A two-helix minibinder against Pichia adenine phosphoribosyltransferase

The target enzyme: MHENKELQALANELRSALHQYPNFPTEGVLFEDFLPLFRSPHLFNKLIVAFKLYIEENFDQTIDYIVGLESRGFLFGPTLALALDAGFIPIRKAGKLPGDVYKVGYTKEYGEDFFEIQQEAIPEGANVLIVDDILATGGSAHAGGELVQKCKGNILGFCFVMELDFLNGRDRLQAPTFTLLQGQPESLKESSV

The starting binder: NEEKRRRLARYIRRLIKLARNFTKRLKELIEEGASPDMIEFTASWFQEVLIALKYAIEEYAAA

This is the structural model for those sequences.
Amino acid sequence: MHENKELQALANELRSALHQYPNFPTEGVLFEDFLPLFRSPHLFNKLIVAFKLYIEENFDQTIDYIVGLESRGFLFGPTLALALDAGFIPIRKAGKLPGDVYKVGYTKEYGEDFFEIQQEAIPEGANVLIVDDILATGGSAHAGGELVQKCKGNILGFCFVMELDFLNGRDRLQAPTFTLLQGQPESLKESSV
Amino acid sequence: NEEKRRRLARYIRRLIKLARNFTKRLKELIEEGASPDMIEFTASWFQEVLIALKYAIEEYAAA
């Protein structure tokens, strides 16, 4: 629940537009698909307005950059950056960025994934928000935070569309975390003892 | 401390059950000849669950 009435009303409307898939990808998971939000110009605009409301109410600092994680942070990160009069900086999977990069590994058991950011992308001391679509265990977002720290950027916070609350990912992140559509408790429903 | 350990034990049990479901699902996908993309997608979810389980076990041991 968000204390801001307008923000909460936007979140409720956006949640009502999600498509839900029980037992996907496996039994015991309620998958909530938010891609329909992007198909509607009205809902997509409301998504951006919701993030903008949160950011304007919770940060006194100017936001210099929105840093988006590949690939789904790219779905709304640039649009949010424009709405905030901020630049957009992508963090990409290894091997996709030209020039000198910082590189950090994450998510290790099934082959290590690596994220990269161009070393010159973030001026030292710049205020950034890191964005992605879903917060799970926080591994990819934490790696993004490490990259911003290597650039000597100032991480004001993390913003996500959704969070898998039962994975406790926000405990791993280096800055305050906002999730617009919280509450995935049904993903771990069990019968009574 | 004991109450925290009991909550963590219940949480760990739930994560183990979910991990078993993912193991079963991945086996099914391989047997069905599912696309590499679907297998990888499912495996990435499984990986997130295993990471959460590792952290929960570490927290339990420290409690």

All structures and binding outcomes here are computed, and none is measured. The binder's first helix runs past target Phe166 and Asn168 to the loop spanning Phe24 to Val29, where binder Phe22, Phe41 and Trp45 gather around Pro25. Its second helix continues past target Tyr110 and Thr137 to Leu167 and Arg172. Each mutant is built on the working design, the best so far, and compared with it.

The Q47D/E59D mutant is predicted to bind about as tightly as the starting design. Binder Gln47 hydrogen-bonds to the target's Thr107 backbone and leans on Tyr110. Aspartate finds the Glu109 backbone instead, but sits near that residue's negative charge, so gain and cost may cancel. Position 59 has no lasting contact either way, and neither mutation is kept.

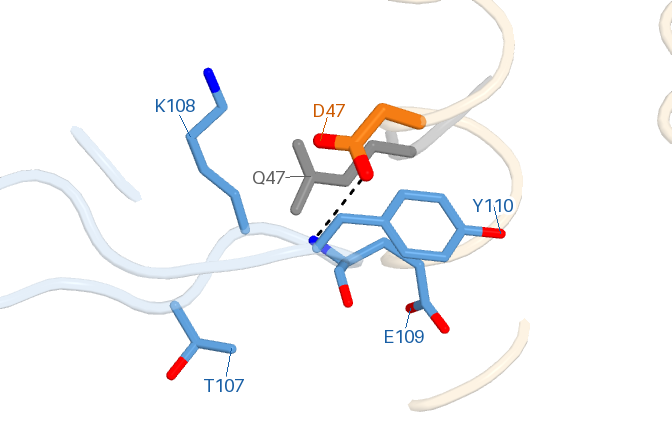
Q47D beside target Thr107, Glu109 and Tyr110, with the old side chain gray, the new one orange and the target's residues blue. Dashes in these pictures mark polar contacts in a single prediction; a bond that most other predictions lack is treated as absent in the text.

Y11V/I51L is expected to make the binder neither tighter nor looser, and is set aside. Binder Tyr11 rests on target Phe166 and hydrogen-bonds to its backbone and to Asn168. Valine merely touches Asn168, but binder Arg14 now covers Phe166 and Arg7 pairs with target Asp171, perhaps compensating. Leu51 meets target Thr137 as isoleucine does.

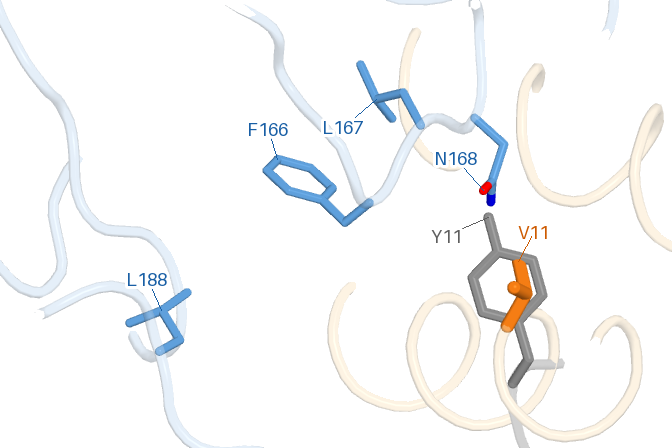
Y11V beside target Phe166 and Asn168.

Y11F/A52P is judged worse in predicted binding and is dropped. The mutant has no reliable placement on the target. Phenylalanine lacks the tyrosine's hydrogen-bonding hydroxyl, but I suspect the proline more, since it probably distorts the second helix where Ala52 meets target Leu167.

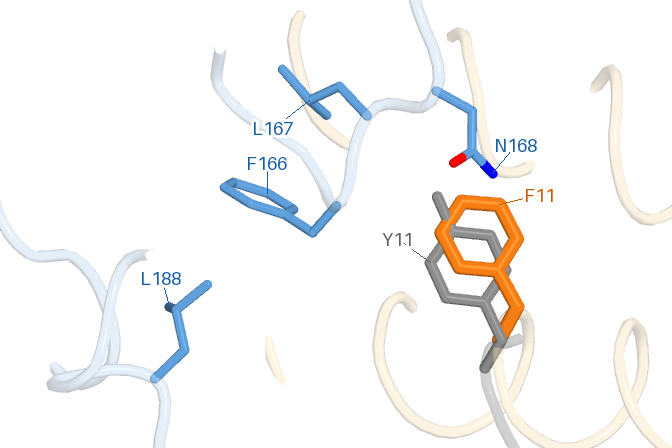
Y11F beside target Phe166 and Asn168.

Computationally, W45F/Q47D binds comparably to the working design, which stays. Binder Trp45 fills a hydrophobic patch formed by target Pro25, Val29, Phe31 and Leu164. Phenylalanine loses only Phe31, so a smaller aromatic ring seems adequate. Asp47 again lies against target Glu109.

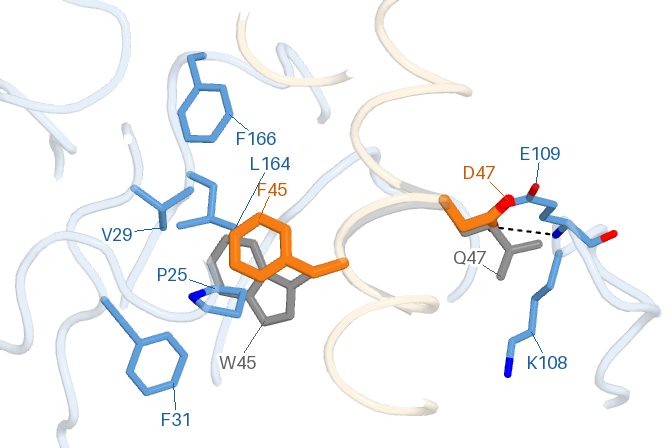
W45F and Q47D with target Pro25, Val29, Phe31, Glu109 and Leu164.

R13Q/M38S/E48Y is predicted to be neutral for binding and is not kept. Positions 13 and 38 make no persistent contact. Tyr48 gives up the glutamate's hydrogen bonds to target Thr137, but stays against Ala136 and Thr137 and reaches Leu167. Nonpolar packing can apparently stand in for those bonds.

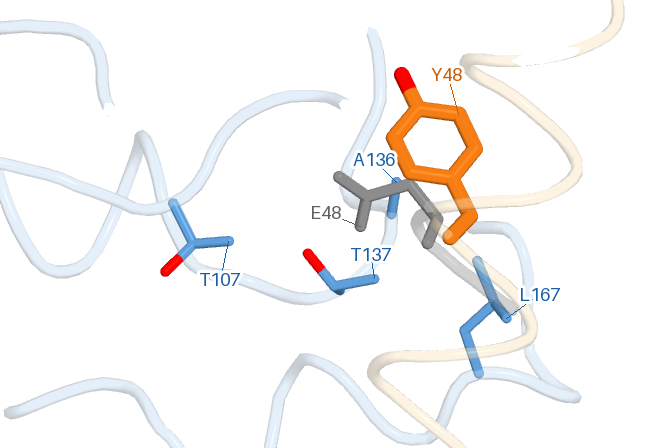
E48Y among target Ala136, Thr137 and Leu167.

Y11D/N21H/F22Y is predicted to bind far less tightly, and is discarded. No trustworthy pose emerges, so only the old contacts guide us. The ring of binder Tyr11 is gone from target Phe166, and binder Asn21, which hydrogen-bonds to target Thr26 and Glu27, is replaced. Phe22 gains a polar hydroxyl where it lies against target Pro25, Thr26 and Val29. Any of these could hurt.

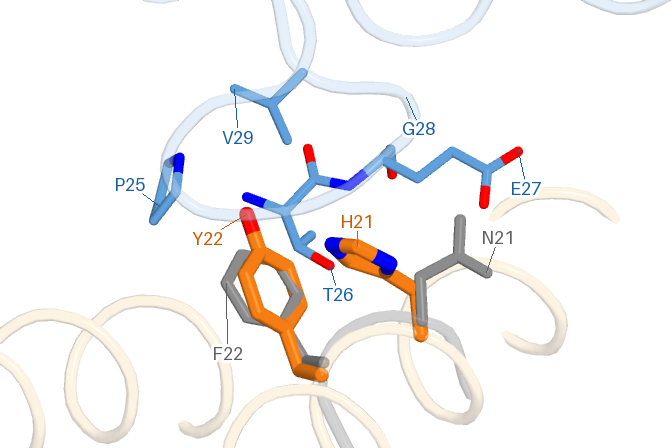
N21H and F22Y, overlaid on the working design's pose, beside target Pro25, Thr26, Glu27 and Val29.

Y11S/E48M/Y55W is expected to make a tighter binder, and becomes the working design. Ser11 leaves target Phe166 but preserves a hydrogen bond to Asn168. Met48 trades hydrogen bonds for packing against target Thr137 and Leu167, while Trp55 holds Arg172 and extends to Thr137. Fuller nonpolar coverage around Thr137 is a plausible explanation, though the mutations cannot be credited separately.

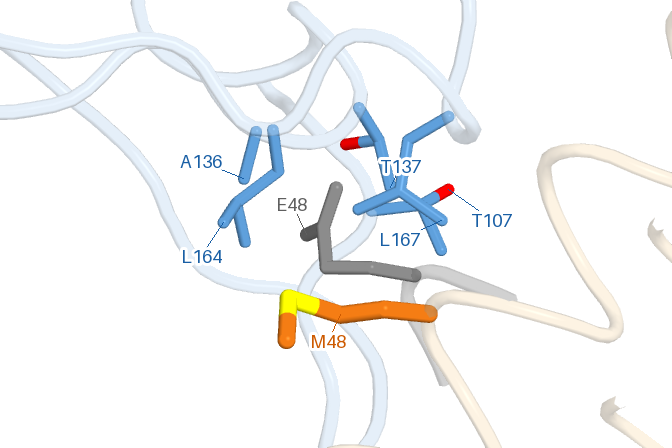
E48M beside target Thr137 and Leu167.

S44E/E59D is judged better in predicted binding and is carried forward. Ser44 touches target Glu109, and the longer glutamate also reaches Tyr110. Asp59 remains near the like charge of target Asp171 but adds a salt bridge to Arg172. E59D brought neither that bridge nor a gain alongside Q47D, so its value may depend on context.

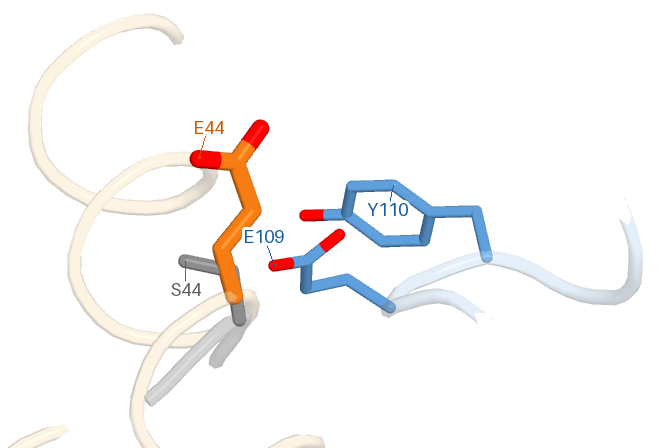
S44E beside target Glu109 and Tyr110.

Computationally, R14D/Q47D binds about as well as the working design, and is left behind. Asp14 abandons the arginine's contact with target Phe166. Asp47 still touches target Glu109 but loses the glutamine's hydrogen bond to its backbone, and binder Glu44 slips off Tyr110. The contacts do not explain why these losses cost so little.

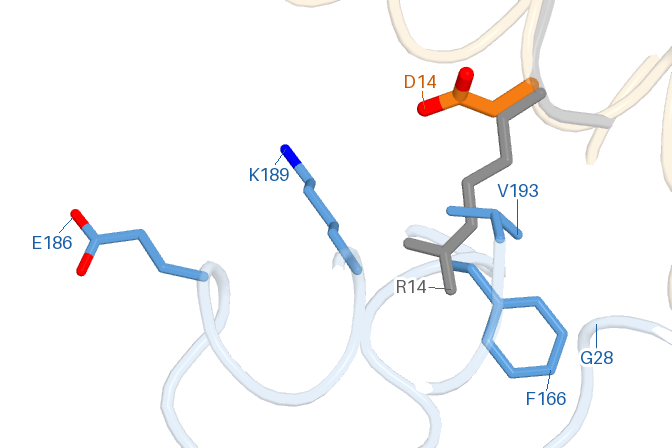
R14D near target Phe166 and Glu186.

N21T/A43L leaves predicted binding about level and is not adopted. Thr21 stays against target Thr26 and Glu27 without the asparagine's hydrogen bonds, which suggests those are dispensable. Leu43, like alanine, only grazes target Tyr110.

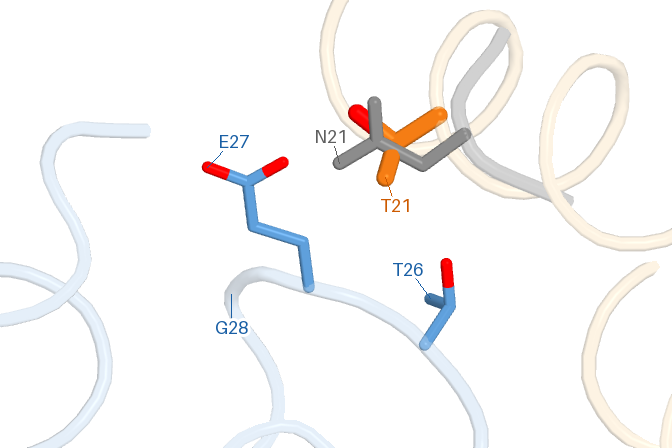
N21T beside target Thr26 and Glu27.

F41L/A43G is predicted to bind about as tightly as the working design, which again stands. Leu41 keeps target Phe24 but loses Pro25, and binder Met38 now also touches Phe24, perhaps making up the difference. Gly43 removes a methyl group that hardly engages target Tyr110.

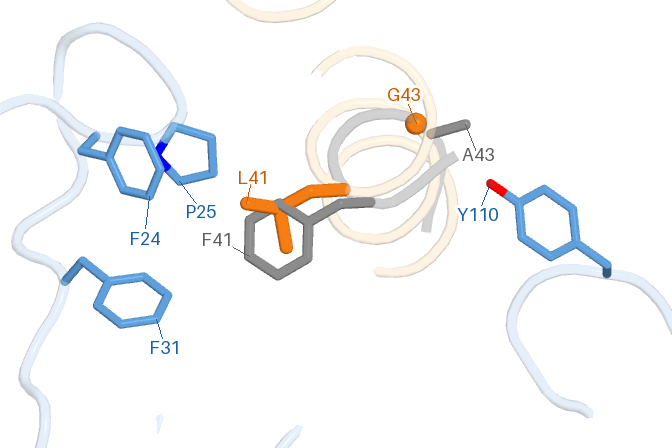
F41L and A43G with target Phe24, Pro25 and Tyr110.

F22D/A52L is expected to make a far looser binder and is dropped. The complex cannot be modelled with confidence. Aspartate brings charge to the largely nonpolar surface around target Pro25 and Val29, and leucine may be too large where alanine already touches target Leu167.

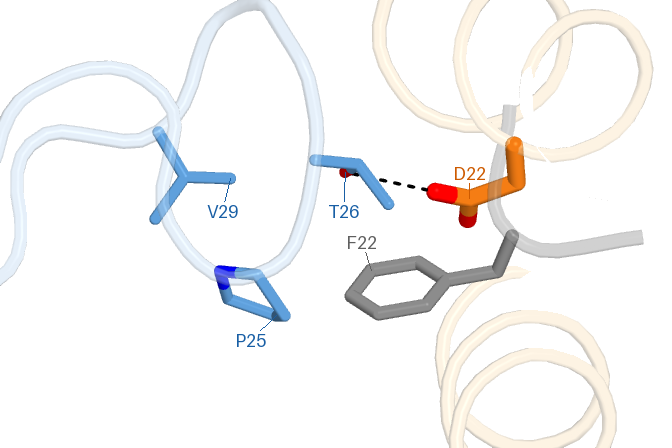
F22D beside target Pro25, Thr26 and Val29.

R7D/W45I/M48F is judged far worse in predicted binding and is discarded. Asp7 forfeits the salt bridge to target Asp171. Ile45 only brushes target Pro25, vacating the patch that tryptophan fills, whereas Phe48 retains target Thr137 and Leu167. The emptied patch is my main suspect, with the lost bridge possibly contributing.

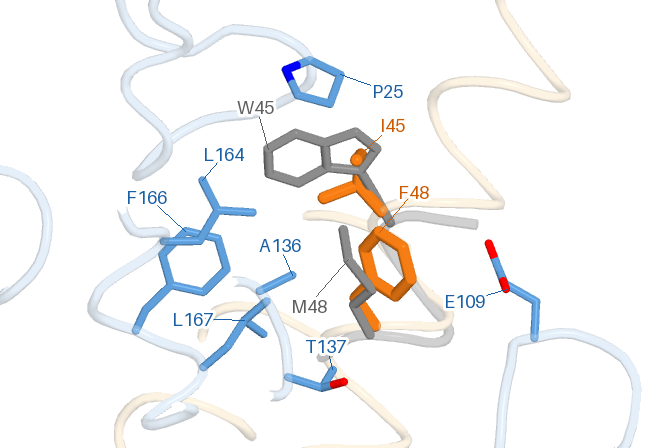
M48F and W45I with target Pro25, Thr137, Leu164 and Leu167.

Computationally, S11D/E44D/A52R binds far less well than the working design and is not kept. Asp11 loses the hydrogen bond to target Asn168, and the shorter Asp44 no longer reaches Tyr110. Arg52 adds a hydrogen bond to the target's Leu167 backbone and touches Asn168, but binder Ile51 comes off Thr137. The arginine's bulk may be displacing the helix.

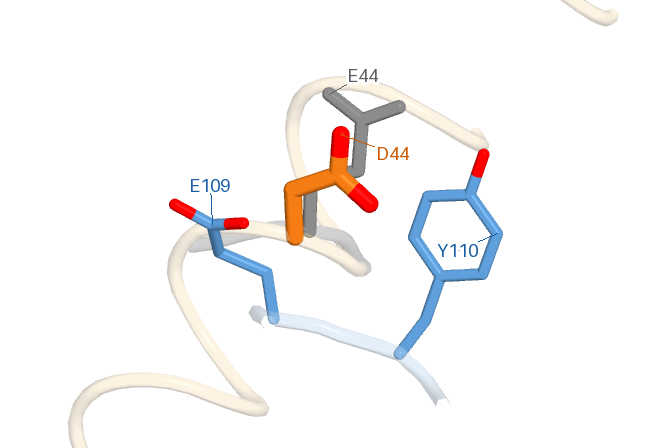
E44D beside target Glu109 and Tyr110.

F22L/A52M is predicted to disfavor binding strongly, and is set aside without a credible pose. Both replacements are hydrophobic, so shape seems the likelier problem. Leucine lacks the flat ring that covers target Pro25 and Val29, and methionine may crowd target Leu167.

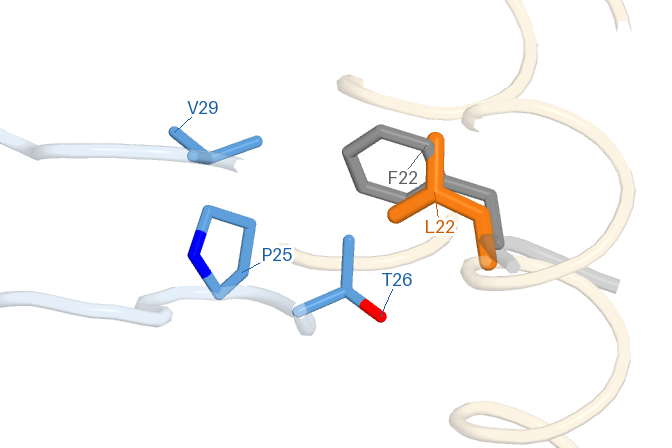
F22L beside target Pro25, Thr26 and Val29.

R7N/E44V is predicted to bind less tightly, so the working design stays. Neutral Asn7 gives up the salt bridge to target Asp171, and the short, branched Val44 touches target Glu109 but misses Tyr110. Either loss could account for the decline.

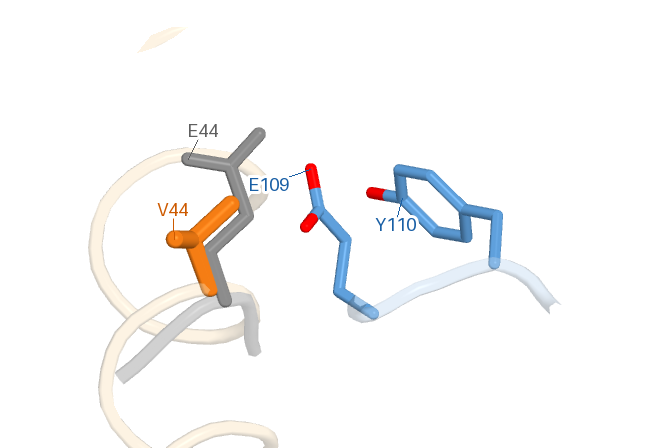
E44V beside target Glu109 and Tyr110.

R14D/A43R is expected to make a tighter binder, and becomes the working design. Asp14 leaves target Phe166 and only skims Glu186. Arg43 lies against target Tyr110, a contact that alanine, leucine and glycine scarcely make, and binder Glu40 now hydrogen-bonds to that tyrosine. Since R14D gave no gain alongside Q47D, the arginine is the likelier contributor, although it is never tested alone.

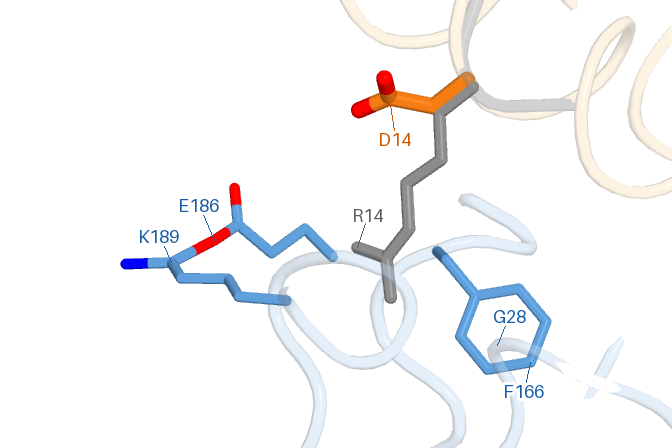
R14D near target Phe166 and Glu186.

L15I/E44L/I51M is judged far worse in predicted binding and is dropped. Ile15 barely reaches target Phe166, where leucine sits firmly, and Leu44 loses target Glu109. Met51 largely gives up the isoleucine's packing against target Thr107, Lys108 and Thr137, while binder Met48 parts from Leu167. These conservative-looking swaps at 15 and 51, together with Leu44, appear to loosen both helices in the modelled complex.

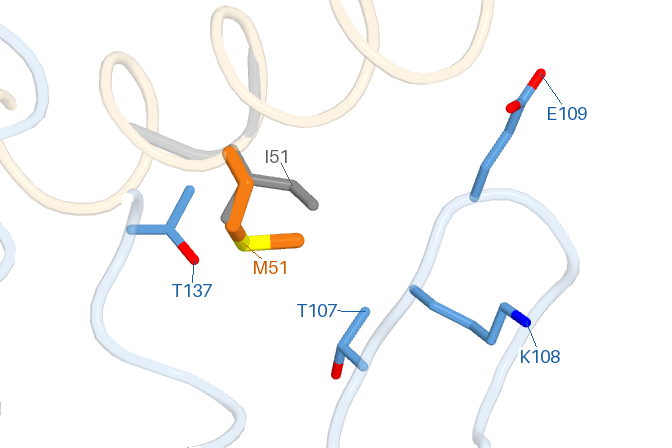
I51M beside target Thr107, Lys108 and Thr137.

The best design overall carries Y11S/R14D/A43R/S44E/E48M/Y55W/E59D. It has a confidently modelled interface and is predicted to bind far better than the starting design.

Its sequence: NEEKRRRLARSIRDLIKLARNFTKRLKELIEEGASPDMIEFTREWFQMVLIALKWAIEDYAAA

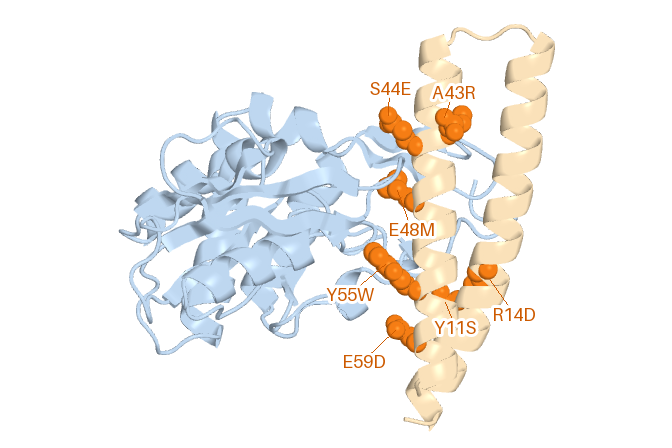
The final complex, with the target pale blue, the binder pale orange and side chains that differ from the start as orange spheres.

For this target, the predictions favor a closely fitted nonpolar core. They keep binder Phe22 on target Pro25 and Val29, an aromatic ring at 45 reaching Leu164, Leu15 on Phe166, and a small alanine at 52 against Leu167. Around target Thr137 they favor Met48 and Trp55, with isoleucine or leucine at 51. At the rim they favor long polar side chains, Arg43 and Glu44, by target Tyr110 and Glu109. They also favor Ser11 by target Asn168, and complementary charges, with Arg7 facing Asp171 and Asp59 facing Arg172. Positions 14, 21, 41 and 47 appear more forgiving.

The changes to avoid, according to these predictions, are replacing Phe22, putting bulk or proline at 52, removing the ring at 45 or the positive charge at 7, placing aspartate at 11, and swapping Glu44 for a shorter or nonpolar residue. Each was tried only in combination, so these warnings are inferences rather than isolated effects.